Student: Which surface of the target does the binder cover?

Tutor: The target is the protein component of ribonuclease P from Flavobacteriales. The binder, a nanobody, covers a helical face near its C-terminus and a neighbouring strand and loop. All structures and binding changes here are computed predictions, not measurements.

Student: These are the starting sequences.

Target: MIKSLKSEKKIKKIFDNGLTIKQEALSLKFYNFKDNEKLFGVSVPKKNFKQAVKRNLLKRKIREQVISSNLYGSVSFGVSFFIIYNSKEILGSKEIKAALEVIAQKLALKN

Nanobody: EVQLVESGGGVVQPGGSLRLSCVASRIITDLDYVAWYRQTPGNQRDWLATILLFNKVIYADSVKGRFTVSRDNAKNTVYLQMNSLRPEDTALYYCRDLENGYWGQGTLVTVSS

Predicted structure:
């Protein structure tokens, strides 16, 4: 079962000290906590989408594509991360998957 | 100045085929991550497909099964093979280098009914 990132301390550490890989509308921010966990969250900034229903649907879509793409498998245990959606456009699921796959390949090559 | 060059557009009858090319100098980019888009007047660009390293390709549902993306590393070229063309495929077609964000100027495909 893939666990959600809810710890305020871990979230702050990722955003303050994490590394970033950007691809189009998506950014991966991640930090190696050197523990036995692999947790992630999804952020859809309110400034780009005023309606909570749209933000929640987009978060669900992105979460599904993180799991169905190679991204989750490309992140090592001990590493927790955030996917940040940095566009005002609503991309389709396959376009989101394509961006996440690029991020996954870039992550694998950097490690 | 133009970093990527699309070619291969033209006029074709419905049911026909075309192969588009996206070429760049390897000095500018290796074309490791390339996406194809198309645009009709008054509309935003529609994403069609992305080719990644190791020739992995992800397609939009609207073109899956009809369009095929491939790469020729020796020529630093990415291709879009378009089969079973429809009038709705009439558009200006662009490639984009996703690593550097470069766009070509586009190549026009017209599918006349």
């Amino acid at each position: 079962m893939i666990k959600s990132l809810k710890s305020e301390k871990k979230i702050k550490k990722i955003f303050d000290n994490g590394l970033t890989i950007k691809q189009e509308a998506l950014s991966l921010k991640f930090y190696n906590f050197k523990d036995n966990e692999k947790l992630f969250g999804v952020s859809v900034p309110k400034k780009n989408f005023k309606q909570a229903v749209k933000r929640n649907l987009l978060k669900r879509k992105i979460r599904e594509q993180v799991i169905s793409s190679n991204l989750y498998g490309s992140v090592s245990f001990g590493v927790s991360f955030f996917i940040i959606y940095n566009s005002k456009e609503i991309l389709g699921s396959k376009e989101i998957k394509a961006a996440l796959e690029v991020i996954a390949q870039k992550l694998a090559l950097k490690n | 100045e133009v970093q990527l060059v699309e070619s291969g557009g033209g006029v074709v009858q419905p049911g026909g085929s075309l192969r588009l090319s996206c070429v760049a100098s390897r000095i500018i980019t290796d074309l490791d991550y390339v996406a194809w888009y198309r645009q009709t007047p008054g509309n935003q660009r529609d994403w069609l497909a992305t080719i990644l390293l190791f020739n992995k390709v992800i397609y939009a549902d609207s073109v899956k099964g009809r369009f095929t993306v491939s790469r020729d590393n020796a020529k630093n070229t990415v291709y879009l093979q378009m089969n079973s063309l429809r009038p709705e495929d009439t558009a200006l077609y662009y490639c984009r280098d996703l690593e550097n964000g470069y766009w070509g100027q586009g190549t026009l495909v017209t599918v006349s009914s």

Numbering is sequential along each chain, with no antibody scheme. Each candidate makes replacements in the template, the best nanobody so far. What does glutamate 99 to isoleucine do?

Tutor: Glu99, in CDR3, forms a salt bridge with target Lys106. The modelled interaction gets much weaker, and no reliable pose emerges. Isoleucine cannot pair with a charge, which probably matters in this starting design.

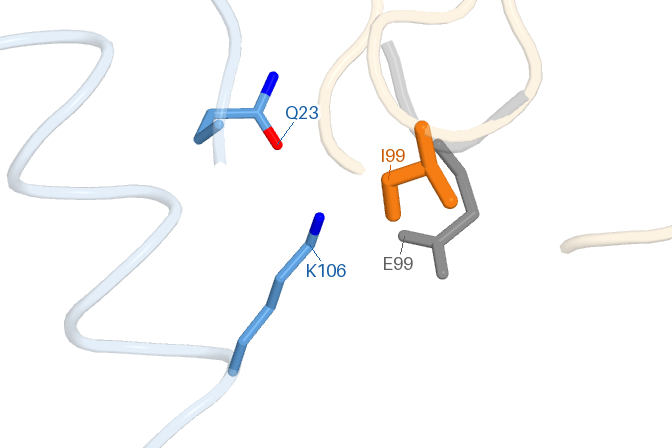
Glutamate 99 to isoleucine is overlaid on the template's pose near Gln23 and Lys106, with the old side chain gray, the new one orange and target residues blue. Dashes in these pictures mark polar contacts in a single prediction; the text counts only contacts that most of the models share.

Student: What about tyrosine 33 to isoleucine with leucine 52 to asparagine?

Tutor: Tyr33, in CDR1, rests against target Val102, Gln105 and Lys106 and hydrogen bonds to Gln105. Leu52, in CDR2, touches target Glu101, Val102 and Gln105. This candidate is predicted to bind far more weakly, with no dependable placement. Losing either the ring or the hydrophobic leucine could be responsible.

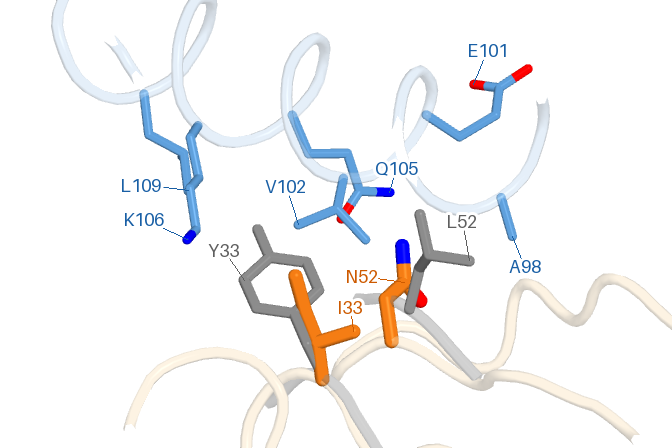
Tyrosine 33 to isoleucine and leucine 52 to asparagine are overlaid on the template's pose near target Glu101, Val102, Gln105 and Lys106.

Student: And phenylalanine 54 to glycine?

Tutor: Phe54, in CDR2, only grazes target Gln105. The replacement is predicted to be very harmful, leaving the pose uncertain. So faint a contact hardly explains that; glycine may make the loop too flexible.

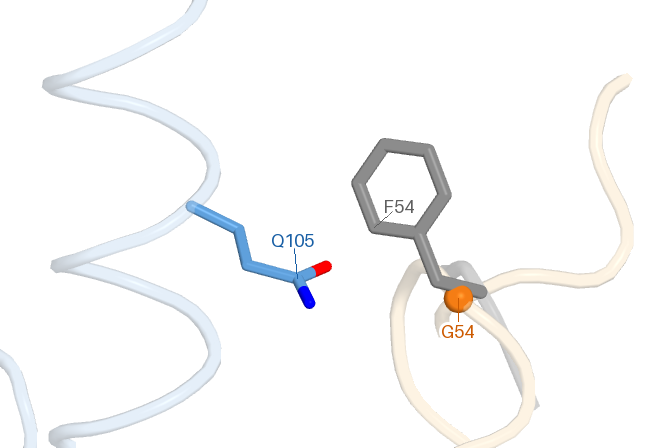
Phenylalanine 54 to glycine is overlaid on the template's pose beside target Gln105.

Student: How does tyrosine 33 to leucine fare?

Tutor: It removes the ring lying on target Val102, Gln105 and Lys106, and the modelled interaction gets much weaker. Leucine scarcely reaches those residues and cannot make the hydrogen bond. Binder Leu98 gains a backbone hydrogen bond to Lys106, while Glu99 loses its salt bridge. Hydrophobicity alone seems insufficient at 33.

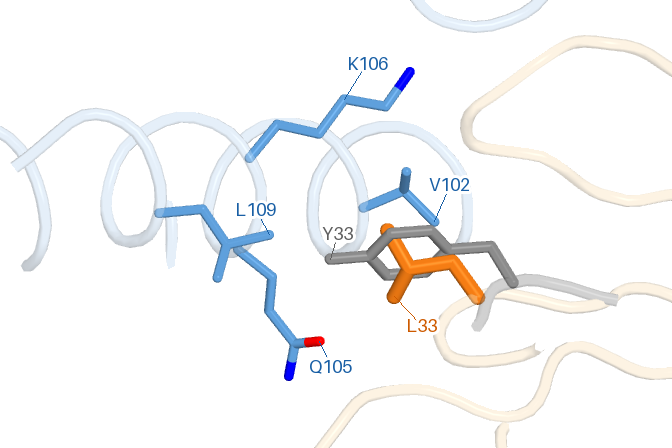
Tyrosine 33 to leucine is shown with target Val102, Gln105, Lys106 and Leu109.

Student: What happens with leucine 52 to threonine and leucine 98 to tyrosine?

Tutor: Leu52 lies against the target helix, and Leu98, in CDR3, against target Glu24. Together the replacements are predicted to be very harmful. Without a trustworthy pose, neither the smaller residue at 52 nor the larger one at 98 can be singled out.

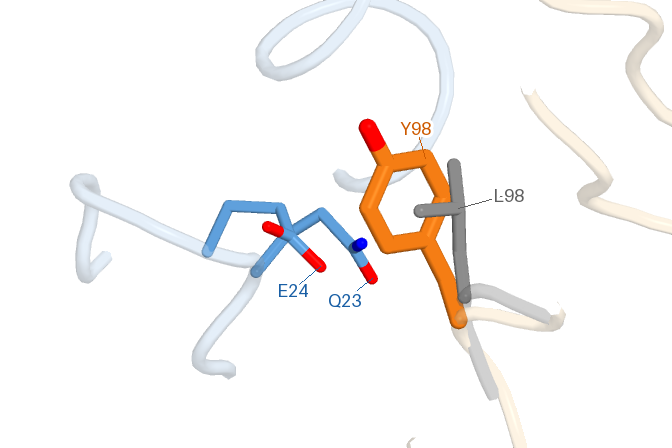
Leucine 98 to tyrosine is overlaid on the template's pose near target Gln23 and Glu24.

Student: And threonine 50 to methionine with leucine 52 to glutamate?

Tutor: Thr50, in CDR2, brushes target Ala98 and Val102, while Leu52 meets Glu101, Val102 and Gln105. Much weaker binding is predicted, and no clear pose. The new glutamate might repel Glu101, or methionine might crowd the helix.

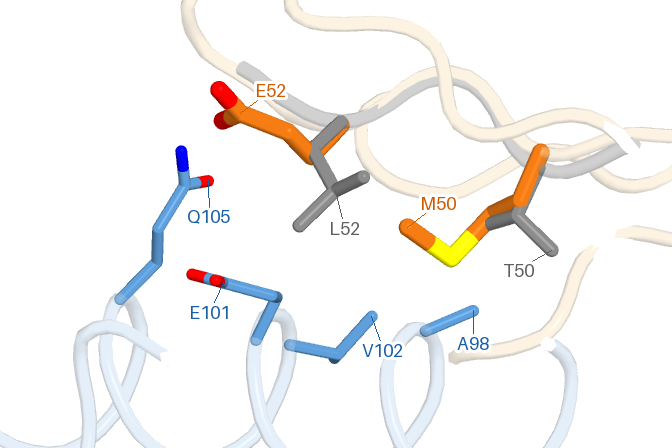
Threonine 50 to methionine and leucine 52 to glutamate are overlaid on the template's pose near target Ala98, Glu101 and Val102.

Student: What does aspartate 32 to serine do?

Tutor: Asp32, in CDR1, has no lasting contact with the target. The modelled interaction gets stronger, so this becomes the template. Serine makes no steady contact either, so the contacts offer no explanation. Removing a charge beside Tyr33 may act indirectly.

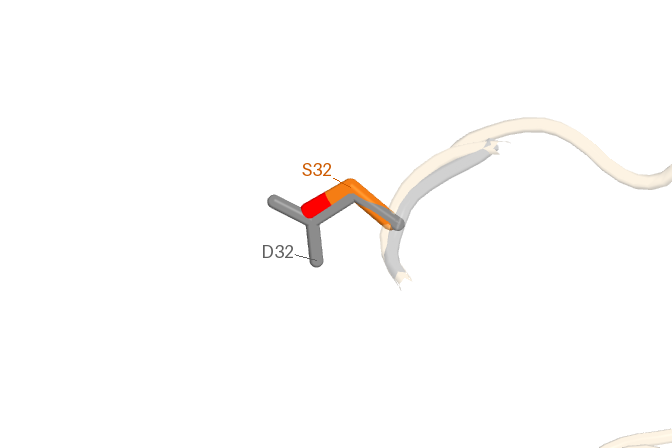
Aspartate 32 to serine is shown, with no target residue close enough to draw.

Student: How about arginine 96 to asparagine?

Tutor: Arg96, in CDR3, forms a salt bridge with target Glu24. The candidate is predicted to bind far more weakly and has no settled pose. Asparagine is short and neutral, so an anchor to the target loop is probably lost.

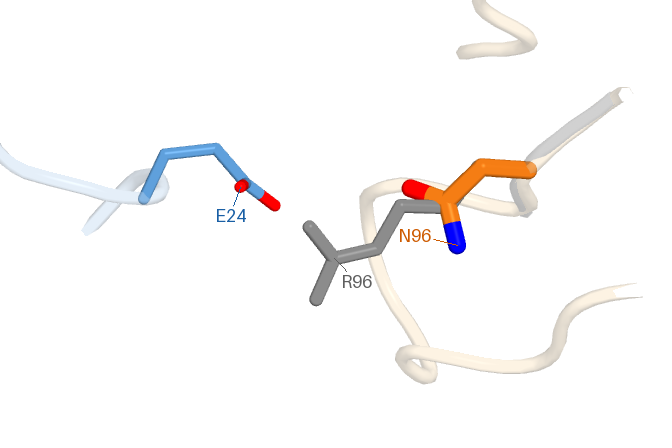
Arginine 96 to asparagine is overlaid on the template's pose beside target Glu24.

Student: And leucine 52 to valine with leucine 98 to arginine?

Tutor: These leucines touch the target's helix and Glu24, respectively. The modelled interaction gets much weaker, with no convincing pose. Arginine could in principle pair with Glu24, but any benefit is hidden in this combination.

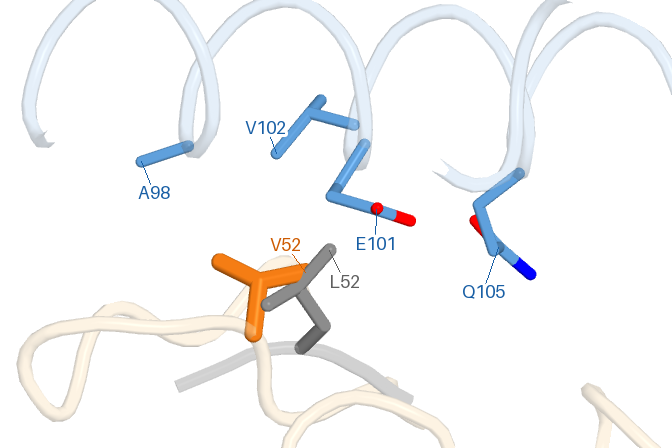
Leucine 52 to valine is shown with target Ala98, Glu101, Val102 and Gln105.

Student: What comes of tyrosine 33 to tryptophan with asparagine 100 to arginine?

Tutor: Tyr33 covers target Val102, Gln105 and Lys106; Asn100, in CDR3, has no steady contact. The candidate is predicted to bind more tightly and becomes the template. Trp33 keeps tyrosine's contacts, including the hydrogen bond to Gln105, and also reaches target Leu109, while Arg100 stays out of steady contact. The broader ring is a plausible cause, though the replacements are not separated. Meanwhile, Leu52 stops packing against Gln105, Leu98 loosens from Glu24, and Glu99 loses its bridge to Lys106, which therefore seems dispensable here.

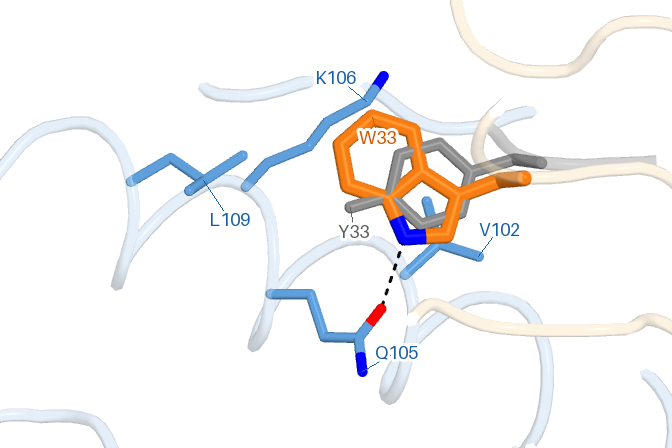
Tyrosine 33 to tryptophan is shown with target Val102, Gln105, Lys106 and Leu109.

Student: What about phenylalanine 54 to leucine with leucine 98 to asparagine?

Tutor: Phe54 skims target Gln105, and Leu98 now only brushes target Gln23, Glu24, Val102 and Lys106. The pair is predicted to be very harmful, and the pose becomes unreliable. Those light contacts do not reveal why.

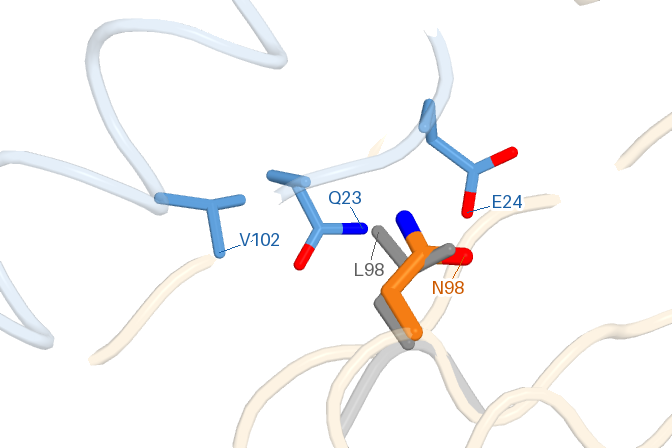
Leucine 98 to asparagine is overlaid on the template's pose near target Gln23, Glu24 and Val102.

Student: And leucine 98 to histidine alone?

Tutor: Leu98 sits loosely between the target's loop and helix. With histidine, the modelled interaction gets much weaker and no firm pose appears. This position may tolerate polar groups poorly, even though leucine touches so lightly.

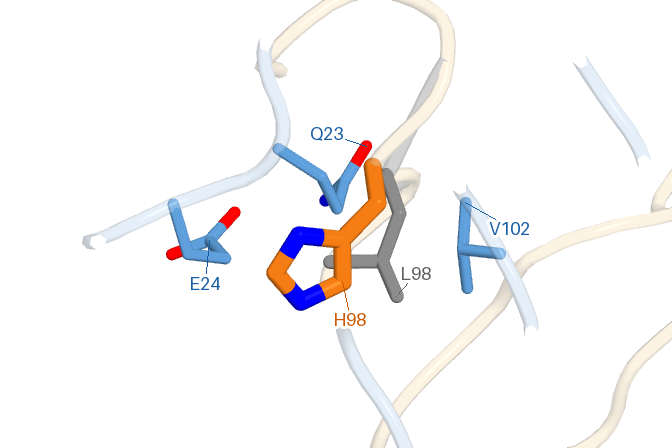
Leucine 98 to histidine is overlaid on the template's pose near target Gln23, Glu24 and Val102.

Student: How does glutamate 99 to aspartate fare?

Tutor: In this template, Glu99 has no persistent target contact. The replacement is predicted to be harmless but no improvement, so the template stays. Aspartate just grazes target Lys106. Keeping the charge at a loosely engaged position probably changes little.

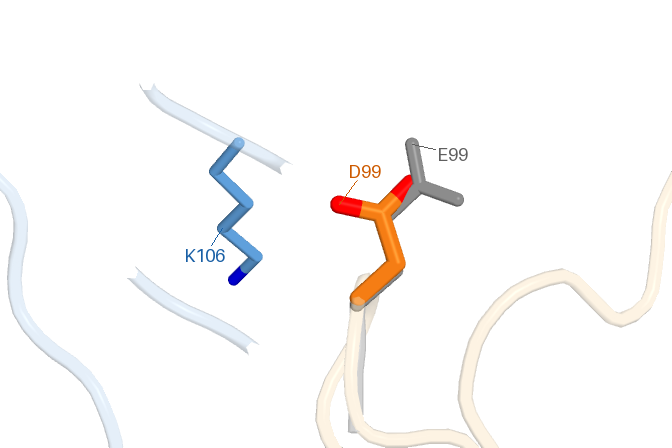
Glutamate 99 to aspartate is shown beside target Lys106.

Student: What does isoleucine 58 to phenylalanine do?

Tutor: Ile58, in CDR2, nestles against target Lys97, Ala98 and Glu101. The candidate is predicted to bind more weakly. Phenylalanine touches the same residues, and contacts even appear elsewhere: Leu52 with target Gln105, Asp61 with target Lys94, and the Leu98 backbone with target Lys106. The contacts don't account for the loss, though the ring may fit less comfortably.

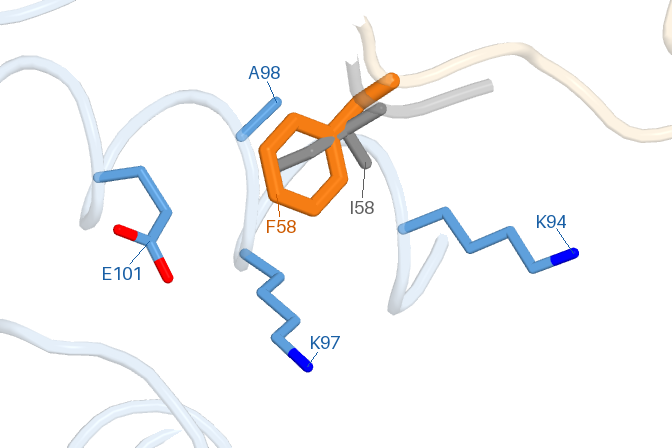
Isoleucine 58 to phenylalanine is shown with target Lys94, Lys97, Ala98 and Glu101.

Student: And leucine 53 to glycine with arginine 96 to glycine?

Tutor: Leu53, in CDR2, leans on target Gln105 and hydrogen bonds to it through the backbone; Arg96 pairs with target Glu24. Predicted binding is far weaker, with no credible pose. Glycine removes both side chains and may loosen both loops, but their shares of the loss are unknown.

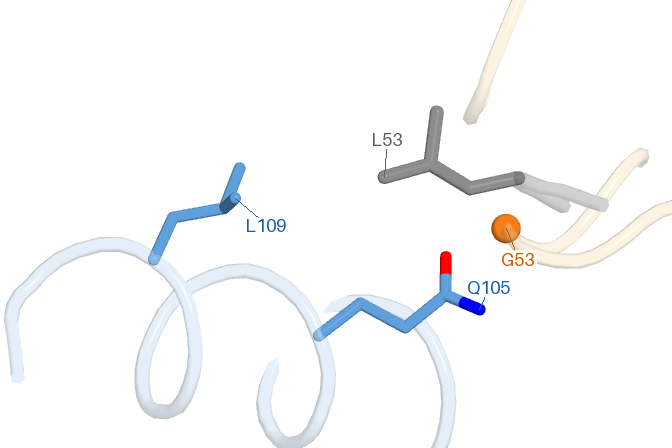
Leucine 53 to glycine is overlaid on the template's pose near target Gln105 and Leu109.

Student: What happens with tryptophan 33 to glutamine?

Tutor: Trp33 spans target Val102, Gln105, Lys106 and Leu109. The modelled interaction gets much weaker. Glutamine still hydrogen bonds to Gln105 but packs only against Val102. Taken with leucine's result, this suggests the site wants a broad aromatic surface, beyond just a hydrogen bond.

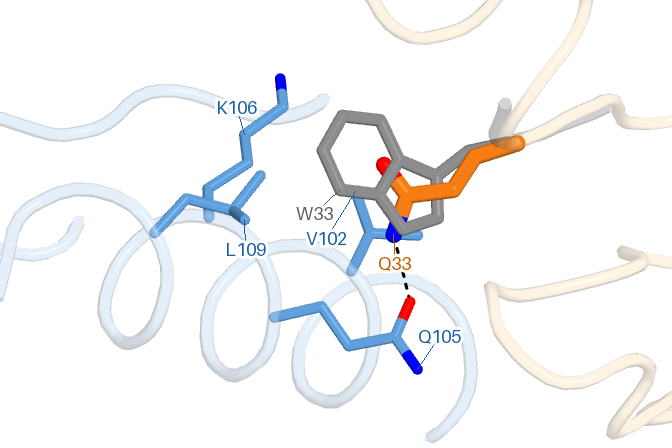
Tryptophan 33 to glutamine is shown with target Val102, Gln105, Lys106 and Leu109.

Student: How about leucine 52 to alanine?

Tutor: Leu52 now rests on target Glu101 and Val102. The replacement is predicted to be very harmful, leaving no dependable pose. Since it comes alone, it shows that this position matters, probably because leucine fills space against the helix.

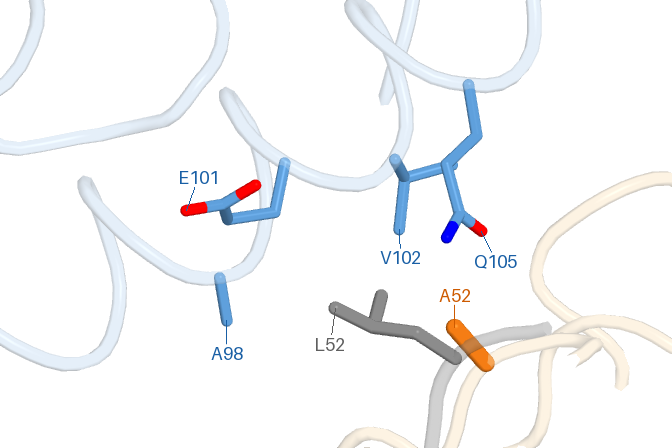
Leucine 52 to alanine is overlaid on the template's pose near target Glu101 and Val102.

Student: And leucine 52 to isoleucine with leucine 98 to serine?

Tutor: Leu52 contacts target Glu101 and Val102, while Leu98 lightly touches the target's loop and helix. The candidate is predicted to bind much more weakly, and its placement is uncertain. Isoleucine's different branching or serine's small, polar side chain could each be the cause.

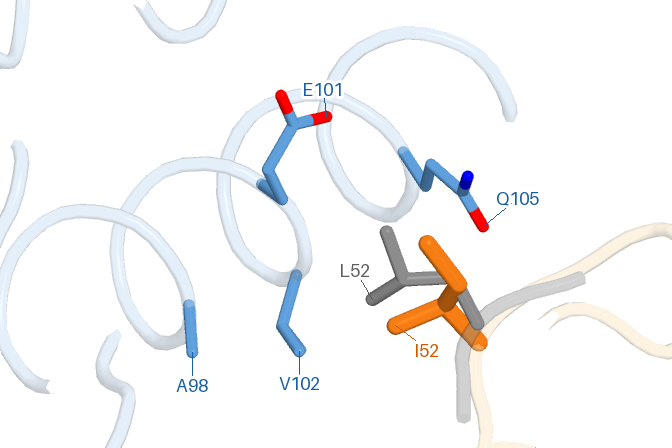
Leucine 52 to isoleucine is shown with target Ala98, Glu101, Val102 and Gln105.

Student: What about phenylalanine 54 to asparagine with leucine 98 to phenylalanine?

Tutor: Phe54 grazes target Gln105, and Leu98 brushes target Gln23, Glu24, Val102 and Lys106. The modelled interaction gets stronger, making this the template. Asn54 hydrogen bonds to Gln105 and Phe98 packs against Gln23 and Glu24, although Leu52 no longer packs against Val102. An amide suits a glutamine partner, and a nonpolar ring may fill the loose space better. Either or both could supply the gain.

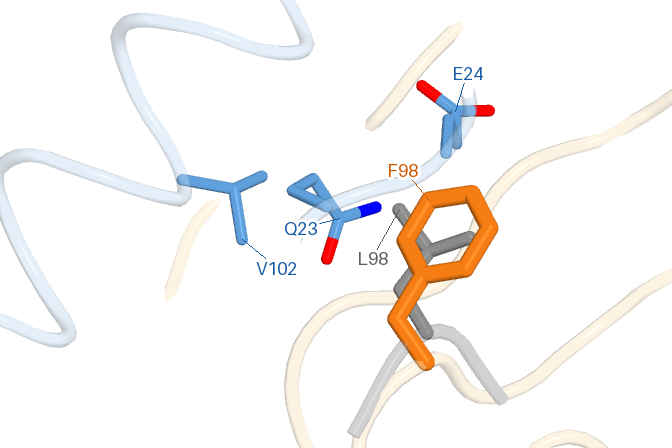
Leucine 98 to phenylalanine is shown with target Gln23, Glu24 and Val102.

Student: Which design is best overall?

Tutor: That last candidate, which carries Ser32, Trp33, Asn54, Phe98 and Arg100. It is predicted to bind far more tightly than the start, with a confidently modelled interface.

Final nanobody: EVQLVESGGGVVQPGGSLRLSCVASRIITDLSWVAWYRQTPGNQRDWLATILLNNKVIYADSVKGRFTVSRDNAKNTVYLQMNSLRPEDTALYYCRDFERGYWGQGTLVTVSS

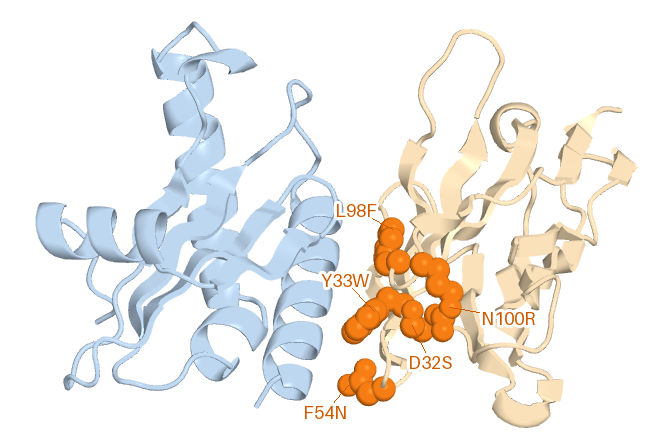
The whole final complex shows the target in pale blue, the binder in pale orange and the side chains that differ from the start as orange spheres.

Student: So what does this target want from a binder?

Tutor: The predictions favor a large aromatic residue at binder position 33, covering target Val102, Gln105, Lys106 and Leu109. Target Gln105 is a hub, hydrogen bonding with Trp33, Asn54 and the Leu53 backbone. Along the helix, they favor leucine at 52 against Glu101 and isoleucine at 58 over Lys94, Lys97, Ala98 and Glu101. Framework Trp47 and the salt bridge from Asp61 to target Lys94 are also present, though untested.

By target Gln23 and Glu24, the predictions favor a hydrophobic residue at 98, with phenylalanine in the best design. They also favor keeping Arg96, although its salt bridge is not among the final contacts, and serine over aspartate at 32. The replacements they advise against are leucine or glutamine at 33, alanine at 52, glycine at 54, phenylalanine at 58, asparagine at 96, histidine at 98 and, at least in the starting design, isoleucine at 99.